The target is a UbiC transcription regulator-associated domain-containing protein from Streptomyces. The site is a patch of helices and loops with a little strand, and the binder is an antibody Fv. Nothing here has been measured: the structures and all effects on binding are computed predictions.

Target sequence: MLEVAEVLPPADVAEALNLPEGGSAVLRHQLLLMDDEPAELVKSYHPLEIARGTAITERRRITGGTPALLADLGHPPRLSVDRVSARVPTQEQYKALRLPSDLPVLRTLRVVYSDDERPIEATVMVKAGHLYELQYEFTPD

Starting Fv: VH: QVQLQQSGADLVRPGASVKLSCTASGFFFSAYYMHWVKQRPEQGLEWIGRILALDDSIKYAPKFQDKATLTADTSSNTAYLQLSSLTSEDTAVYYCGRSTSESSWGQGTTLTVSS VL: DIVMTQSQKLMSTSVGDRVSITCKASQIINNDLAWYQQKPGQSPKPLIYLASYRQTGVPDRFTGSGSGTDFTLTINNVQSDDLADYFCLQEKDDPLTFGAGTKLELK

Here is the predicted structure of the unmutated complex.
């Protein structure tokens, strides 16, 4: 299910997008399912000056994906930074993900930057912590 | 530089149809809402509707739902307003516009419906 | 439909004055309000979007304020070139609706 609305974002999203105090953003909100079970809660936020009057505000899936649309709108994605944390779920997350108990969630805040380090999108992805893990590989120097 | 270039003035007879055009440059046309507005001196500004060509999303004001047809051609970056069953009430200046940040309006097209 | 009311149909002013043009929405529209200037024989010129952001090339003496239902366009140090009609437009809900306009004239 896709919901689209103008909202006051969470404080870390507002800071990440450099919004003025009390500033709103366009929220695209989805609950992703795996085998008919809630798997991931995805909230994507765009500054109003980027999103208003554009296809970002349509209650339809974005054909070709959001990165290509942002580029076509003159905001080419250049850098993406993920901040990953373990959190106690909010009541919204608890209900939406149908968590069986007070299990932790894995929360990723992905911020996309365009030219001049201008933030153009912040996405909060929440997954049940008992169902997912992050795996890293790297070669020591 | 966002620019919207509208078709020239038109003189038409009652009962006919007309298709007004609005050609866009300086932005990715299909991803922005394009709006149409009617202006008459005593009636002010009236919103006709909007079109988003990327998704074929079209909305009309109720007053214009049976009068206006909005279309777009992404290959030519052109939005169209077709007005049907013309009457003297359709005599007006018609504007196309892109709203919100970096708002831009076309120069307007004067339509005269004369018996 | 959201009704946009500009209660001042005509305002007389002098060069150098500060004037405030008001616009009231019949329901909450947050900050989804634009201001336009129109001179005779010309298309509307955008001034303000999202209640308070100036369009490119609009002088600093034009400021927009307000949110919710009550909005104000303030023109500081009025110039003779500012004598025009001023319209608000709500962009919150379809159909988009305009105020009837406020004419600013010299005197």
């Amino acid at each position: 299910m896709l919901e689209v609305a103008e909202v006051l974002p969470p404080a870390d999203v507002a800071e990440a997008l450099n919004l003025p105090e009390g500033g709103s953003a366009v929220l695209r909100h989805q609950l992703l399912l795996m085998d008919d079970e809630p798997a991931e809660l995805v909230k994507s936020y765009h500054p109003l000056e980027i999103a208003r009057g554009t296809a970002i505000t349509e209650r339809r899936r974005i054909t070709g994906g959001t990165p290509a649309l942002l580029a076509d709108l003159g905001h080419p994605p250049r850098l993406s930074v993920d901040r990953v944390s373990a959190r106690v779920p909010t009541q919204e997350q608890y209900k939406a993900l149908r968590l069986p108990s007070d299990l932790p969630v894995l929360r990723t805040l992905r911020v996309v930057y365009s030219d001049d380090e201008r933030p153009i999108e912040a996405t909060v992805m929440v997954k049940a912590g008992h169902l997912y893990e992050l795996q890293y590989e790297f070669t020591p120097d | 530089q966002v620019q919207l270039q509208q078709s020239g003035a038109d003189l038409v007879r009652p009962g006919a149809s007309v298709k007004l055009s609005c050609t866009a440059s300086g932005f990715f046309f299909s991803a922005y809402y394009m709006h149409w507005v009617k202006q008459r001196p005593e009636q002010g500004l009236e919103w006709i509707g909007r079109i988003l060509a990327l998704d074929d999303s079209i909305k009309y004001a109720p007053k214009f739902q049976d009068k206006a047809t909005l279309t777009a051609d992404t290959s030519s970056n052109t939005a169209y307003l077709q007005l049907s069953s013309l009457t003297s009430e359709d005599t007006a200046v018609y504007y196309c516009g892109r709203s919100t940040s970096e708002s831009s309006w076309g120069q307007g097209t004067t339509l005269t419906v004369s018996s | 439909d959201i009704v946009m009311t500009q209660s001042q149909k005509l305002m007389s002013t002098s060069v150098g004055d500060r004037v405030s043009i008001t616009c009231k929405a019949s329901q909450i529209i947050n900050n989804d309000l634009a201001w336009y200037q129109q001179k005779p024989g010309q298309s509307p010129k955008p001034l303000i979007y999202l209640a308070s952001y100036r369009q490119t090339g609009v002088p600093d003496r034009f400021t927009g304020s307000g949110s919710g239902t009550d909005f104000t366009l303030t023109i500081n140090n009025v110039q003779s070139d500012d004598l025009a009609d001023y319209f608000c437009l709500q962009e919150k809900d379809d159909p988009l609706t305009f105020g009837a306009g406020t004419k600013l004239e010299l005197k």

Numbering is sequential along each chain. At the start, heavy A31 and Y33 pair backbone to backbone with target A55 and G53, while heavy F28 and Y32 rest against target D72 and L73. Heavy Y33, L52, D55 and S57 surround target E58. Light D32 forms a salt bridge with target R52, and light L50 lies against target L48. Each variant is made from the parent sequence, meaning the best design so far.

The first variant combines S to N at heavy position 57 with S to R at heavy position 101, and the predicted effect on affinity is strongly detrimental. Heavy S57, in CDR-H2, hydrogen bonds to target E58, while heavy S101, in CDR-H3, only grazes target E49. The variant cannot be placed reliably on the target, and either edit could be responsible.

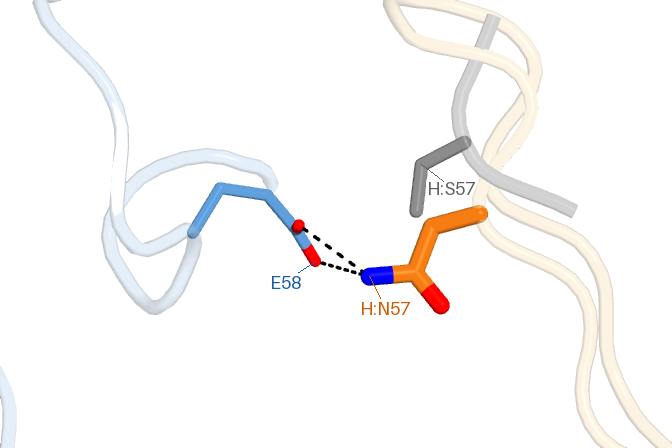
Heavy S to N at position 57 beside target E58, with the old side chain gray, the new one orange and target residues blue. Each close-up shows one of several predicted models, with close polar atoms joined by dashes; only those that persist from model to model count as bonds in the text.

After Y to N at heavy position 33, predicted affinity is much lower. This CDR-H1 tyrosine lies against target G53 and E58 and hydrogen bonds to target T57 and E58. No dependable structure emerges for asparagine, which is polar but probably too short to replace the ring and its hydroxyl.

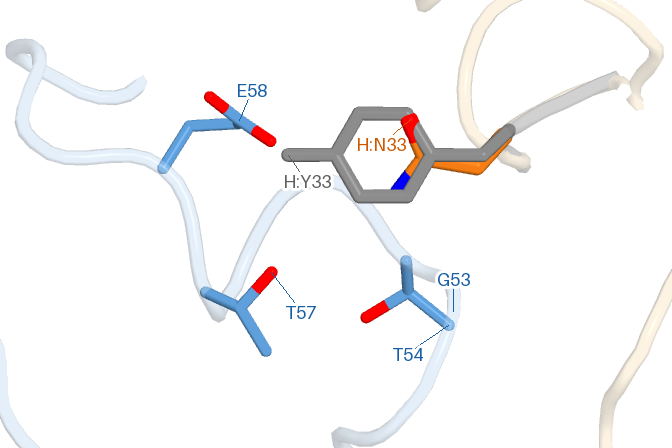
Heavy Y to N at position 33, with target G53, T54, T57 and E58.

Grafting L to F at heavy position 54 and S to Y at heavy position 57 onto the parent sequence greatly loosens its modelled grip. Heavy L54 only brushes target A55 and L69, whereas heavy S57 bonds to target E58. The new rings may crowd CDR-H2, but their placement is uncertain.

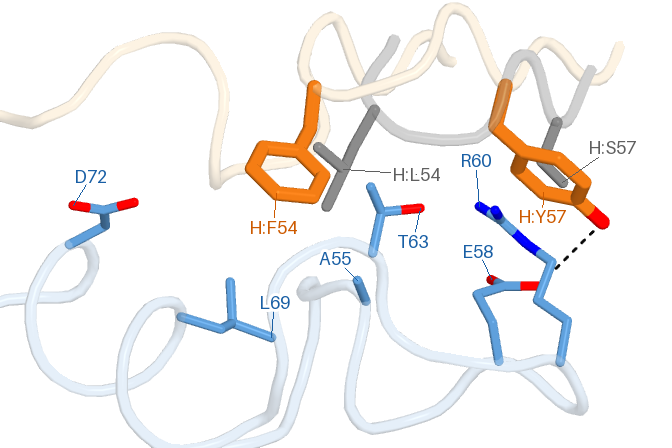
Heavy L to F at position 54 and S to Y at position 57, with target A55, E58, R60, T63, L69 and D72.

With T to W at heavy position 100, predicted binding is worse than for the parent sequence. The threonine sits in CDR-H3, just within reach of target R52 and G53. An indole may be too bulky beside that loop, though there is no trustworthy complex to confirm it.

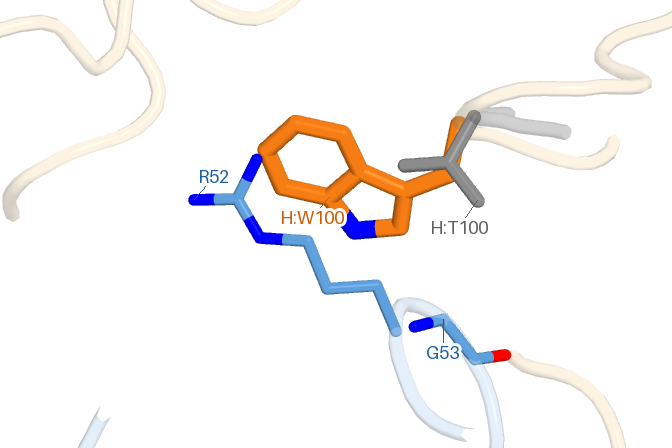
Heavy T to W at position 100, with target R52 and G53.

For S to Y at heavy position 57 alone, the expected effect on affinity is strongly detrimental. The binding geometry is unresolved, but this edit evidently does harm without any change at heavy position 54. Since the asparagine variant also falls short, target E58 probably suits a small hydroxyl donor here.

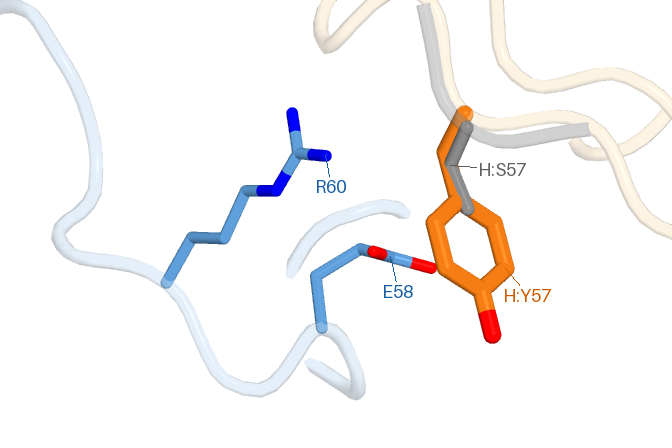
Heavy S to Y at position 57, laid onto the earlier design's pose, with target E58 and R60.

After F to Q at heavy position 28 and Y to L at heavy position 32, computed affinity is lower. Heavy F28 leans on target D72, and heavy Y32 on target T54 and L73. Losing aromatic surface from CDR-H1 is a plausible cause, but the new contacts are unclear and the edits cannot be separated.

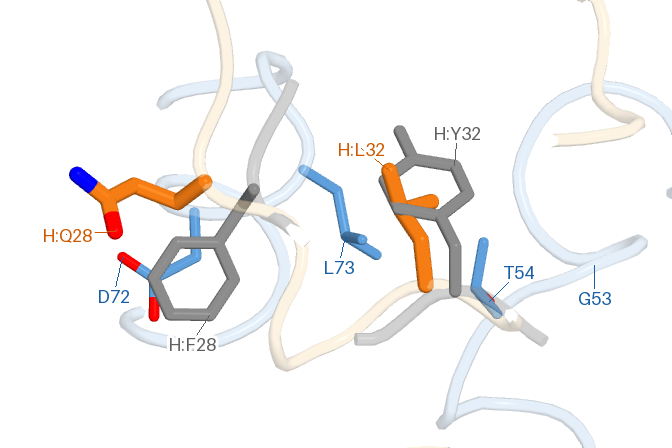
Heavy F to Q at position 28 and Y to L at position 32, with target G53, T54, D72 and L73.

Putting D to H at light position 32 into the parent sequence greatly improves its predicted grip. The CDR-L1 aspartate pairs with target R52 but also sits near the like charge of target E6. Histidine gives up that salt bridge, hydrogen bonds to E6, and fits against both E6 and target L48. Replacing repulsion with a bond likely explains the gain.

Elsewhere, heavy Y32 now bonds to the backbone of target L73, the backbone of heavy T100 bonds to target R52, and light Y49 meets target E49. This edit is carried forward.

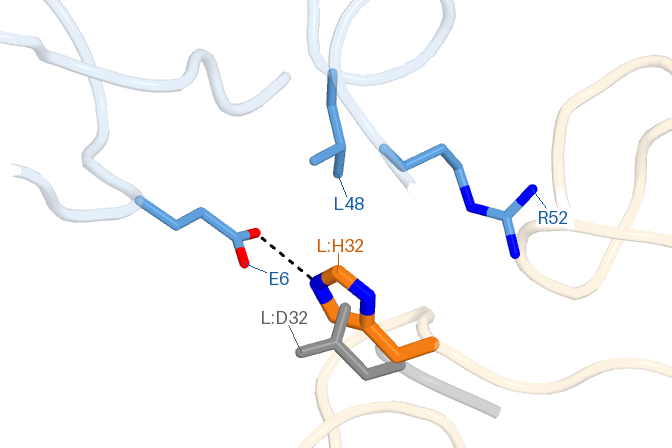
Light D to H at position 32, with target E6, L48 and R52.

Against this new parent sequence, T to D at heavy position 100 is predicted to bind far worse. Threonine makes its backbone bond to target R52 and nestles against target G53, whereas aspartate hardly reaches either and forms no salt bridge. Light H32 and E91 gain hydrogen bonds to R52, but light L50 loses its packing there, as does heavy Y33 on target T54.

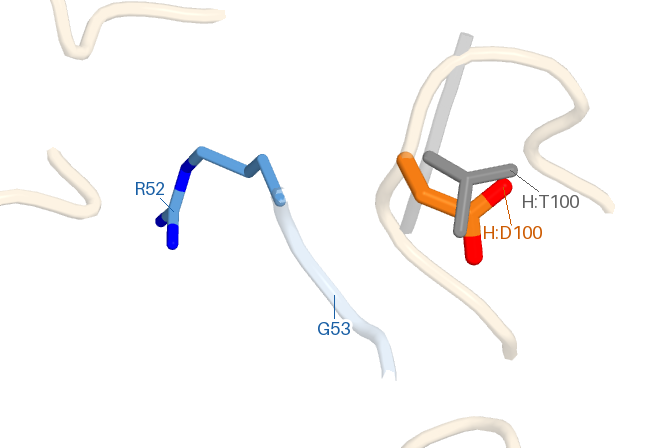
Heavy T to D at position 100, with target R52 and G53.

The predicted effect of T to E at heavy position 100 is also strongly detrimental. The longer acid yields no convincing arrangement beside target R52 and G53. With tryptophan and both acids behind threonine, this position seems to prefer a compact, neutral residue despite the nearby arginine.

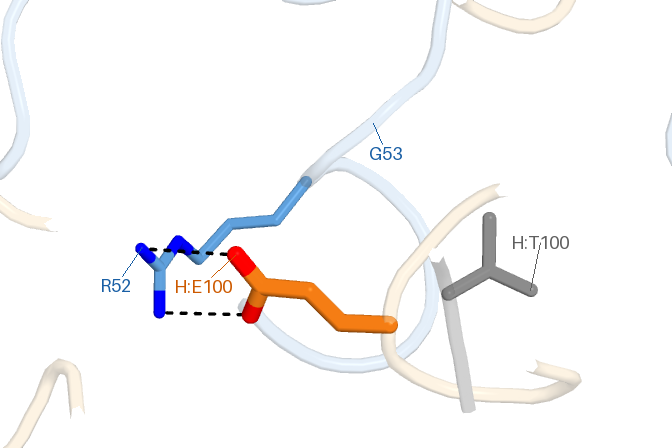
Heavy T to E at position 100, with target R52 and G53.

After L to Y at heavy position 52, modelled affinity is lower. The CDR-H2 leucine touches target A55 and E58, while tyrosine keeps only A55. New contacts appear, including a hydrogen bond from heavy Y33 to target R60, but heavy A31 and Y33 lose their backbone pairing with target A55 and G53. The larger ring seems to push CDR-H1 out of register.

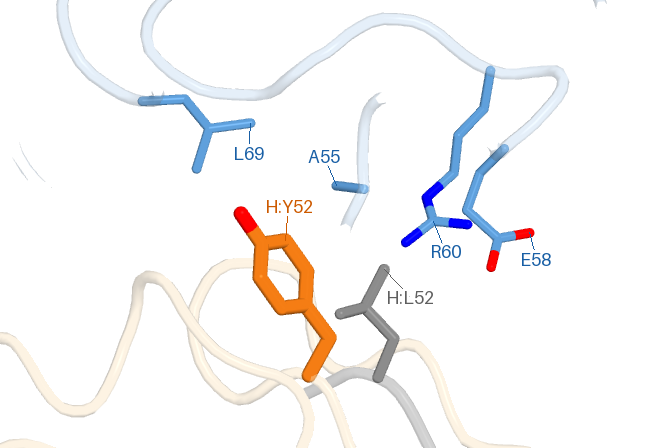
Heavy L to Y at position 52, with target A55, E58, R60 and L69.

Grafting F to M at heavy position 28 and E to K at light position 91 onto the parent sequence sharply loosens its expected grip. Light E91, in CDR-L3, forms a salt bridge with target R52, which lysine would likely repel. Methionine also removes the ring lying on target D72. The complex is too uncertain to interpret, and neither edit can be singled out.

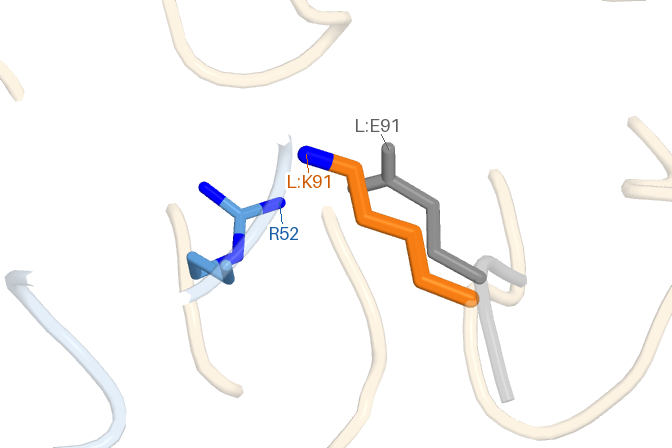
Light E to K at position 91, laid onto the earlier design's pose, with target R52.

Compared with the parent sequence, G in place of Y at heavy position 33 gives far worse predicted binding. Glycine has no side chain to cover target G53, T54 and E58 or to bond with target T57 and E58. It could in principle keep the backbone pairing, but no settled binding mode emerges, suggesting that backbone alone is insufficient.

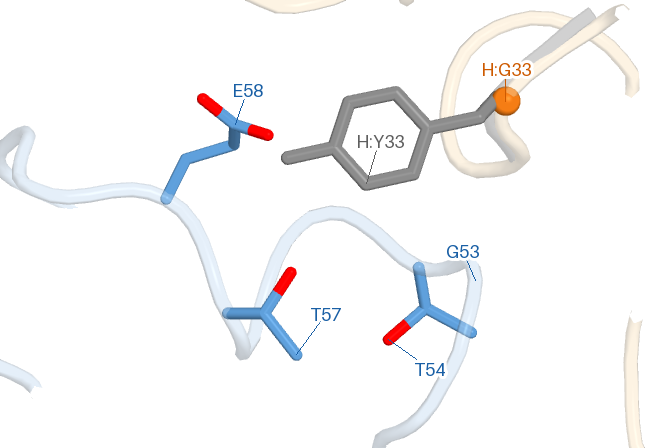
Heavy Y to G at position 33, with target G53, T54, T57 and E58.

Pairing Y to L at heavy position 33 with Y to E at light position 49 has a strongly detrimental effect on computed affinity. Leucine keeps the backbone bond and packing at target G53 but lets go of target T54, T57 and E58. The light framework residue trades its contacts with target E49 for a salt bridge to target R52.

Heavy R50 also gains a salt bridge to target E58, while hydrogen bonds from heavy Y32 and D55 to target L73 and R60 disappear. Losing heavy Y33 is a likely cause given the earlier variants, though the light edit may contribute.

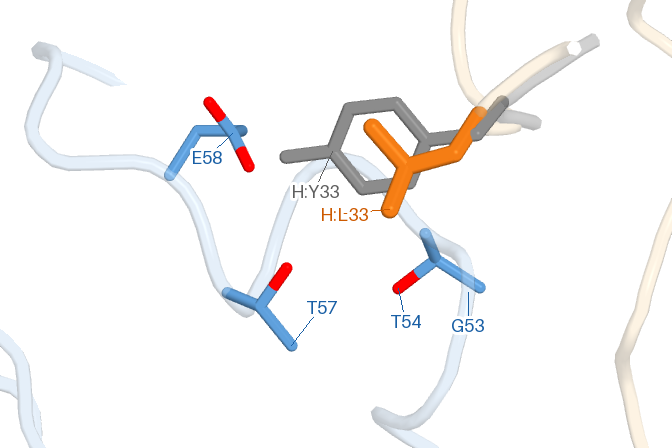
Heavy Y to L at position 33, with target G53, T54, T57 and E58.

After D to S at heavy position 55 and S to L at heavy position 99, predicted affinity is higher. Heavy D55 holds a negative charge near target E58. Serine hydrogen bonds to E58 instead and keeps the backbone bond to target R60. Heavy position 99 only skims target R52 and G53 before and after.

Hydrogen bonds from heavy Y33 to target T57 and from light Y49 to target E49 are lost. Relief of repulsion is the more visible explanation for the gain, but neither edit is tested alone. Both are carried forward.

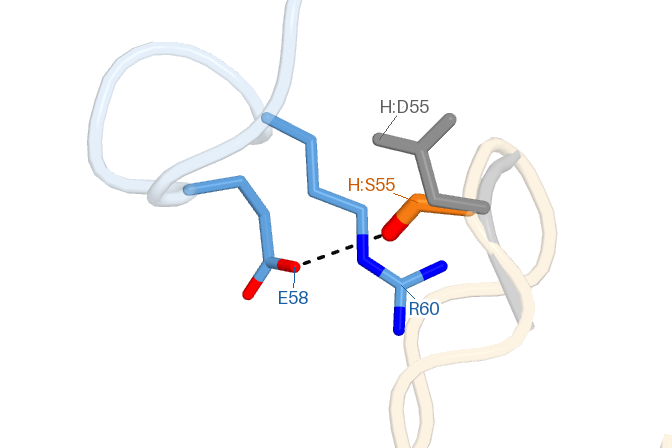
Heavy D to S at position 55, with target E58 and R60.

Adding E to Q at light position 91 to the updated parent sequence loosens its modelled grip. Glutamine still touches and hydrogen bonds to target R52, but the salt bridge is gone, which suggests that the charge matters. Light Y49 regains its bond to target E49, yet both it and heavy T100 lose contacts with target R52, and light L50 leaves target L48.

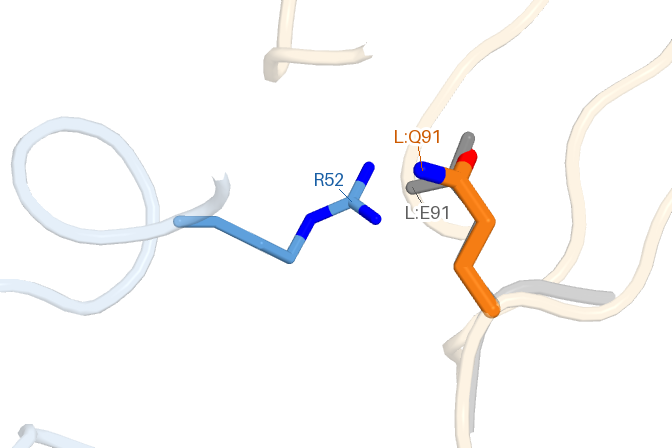
Light E to Q at position 91, with target R52.

With S to D at heavy position 101, expected binding is worse than for the parent sequence. Both residues make only glancing contact with target E49 and R52, so the contacts do not explain the result.

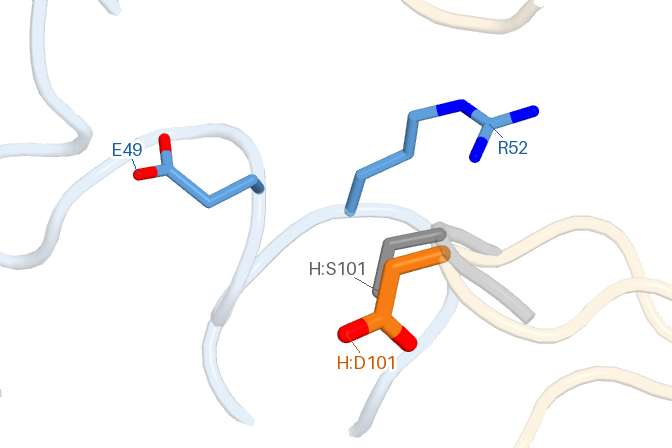
Heavy S to D at position 101, with target E49 and R52.

The best design overall carries D to H at light position 32, D to S at heavy position 55 and S to L at heavy position 99. It is predicted to bind far better than the start, with a confidently modelled interface.

Final Fv: VH: QVQLQQSGADLVRPGASVKLSCTASGFFFSAYYMHWVKQRPEQGLEWIGRILALSDSIKYAPKFQDKATLTADTSSNTAYLQLSSLTSEDTAVYYCGRLTSESSWGQGTTLTVSS VL: DIVMTQSQKLMSTSVGDRVSITCKASQIINNHLAWYQQKPGQSPKPLIYLASYRQTGVPDRFTGSGSGTDFTLTINNVQSDDLADYFCLQEKDDPLTFGAGTKLELK

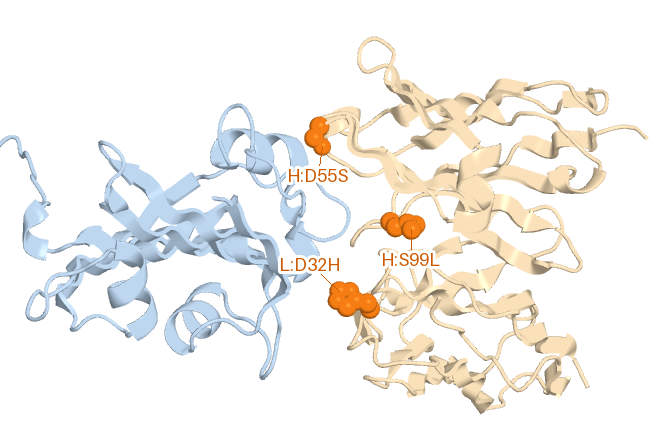
The whole final complex, with the target pale blue, the binder pale orange and side chains that differ from the start as orange spheres.

The predictions favor a binder that keeps heavy A31 and Y33 paired with the backbone of target A55 and G53. Heavy position 33 does best as tyrosine, which also reaches target E58, and the rings at heavy positions 28 and 32 look worth keeping, although they are only changed in combination. Around target E58, the preferred set is leucine at heavy position 52 with small hydroxyl side chains at heavy positions 55 and 57. Target R52 is best served by glutamate at light position 91 and threonine at heavy position 100, and target E6 by histidine at light position 32.

The same predictions argue against large rings at heavy positions 52, 57 and 100, and against acids facing target E6 or, less certainly, E58. Acids at heavy positions 100 and 101 are also disfavored: being near target R52 is not enough to make a useful salt bridge.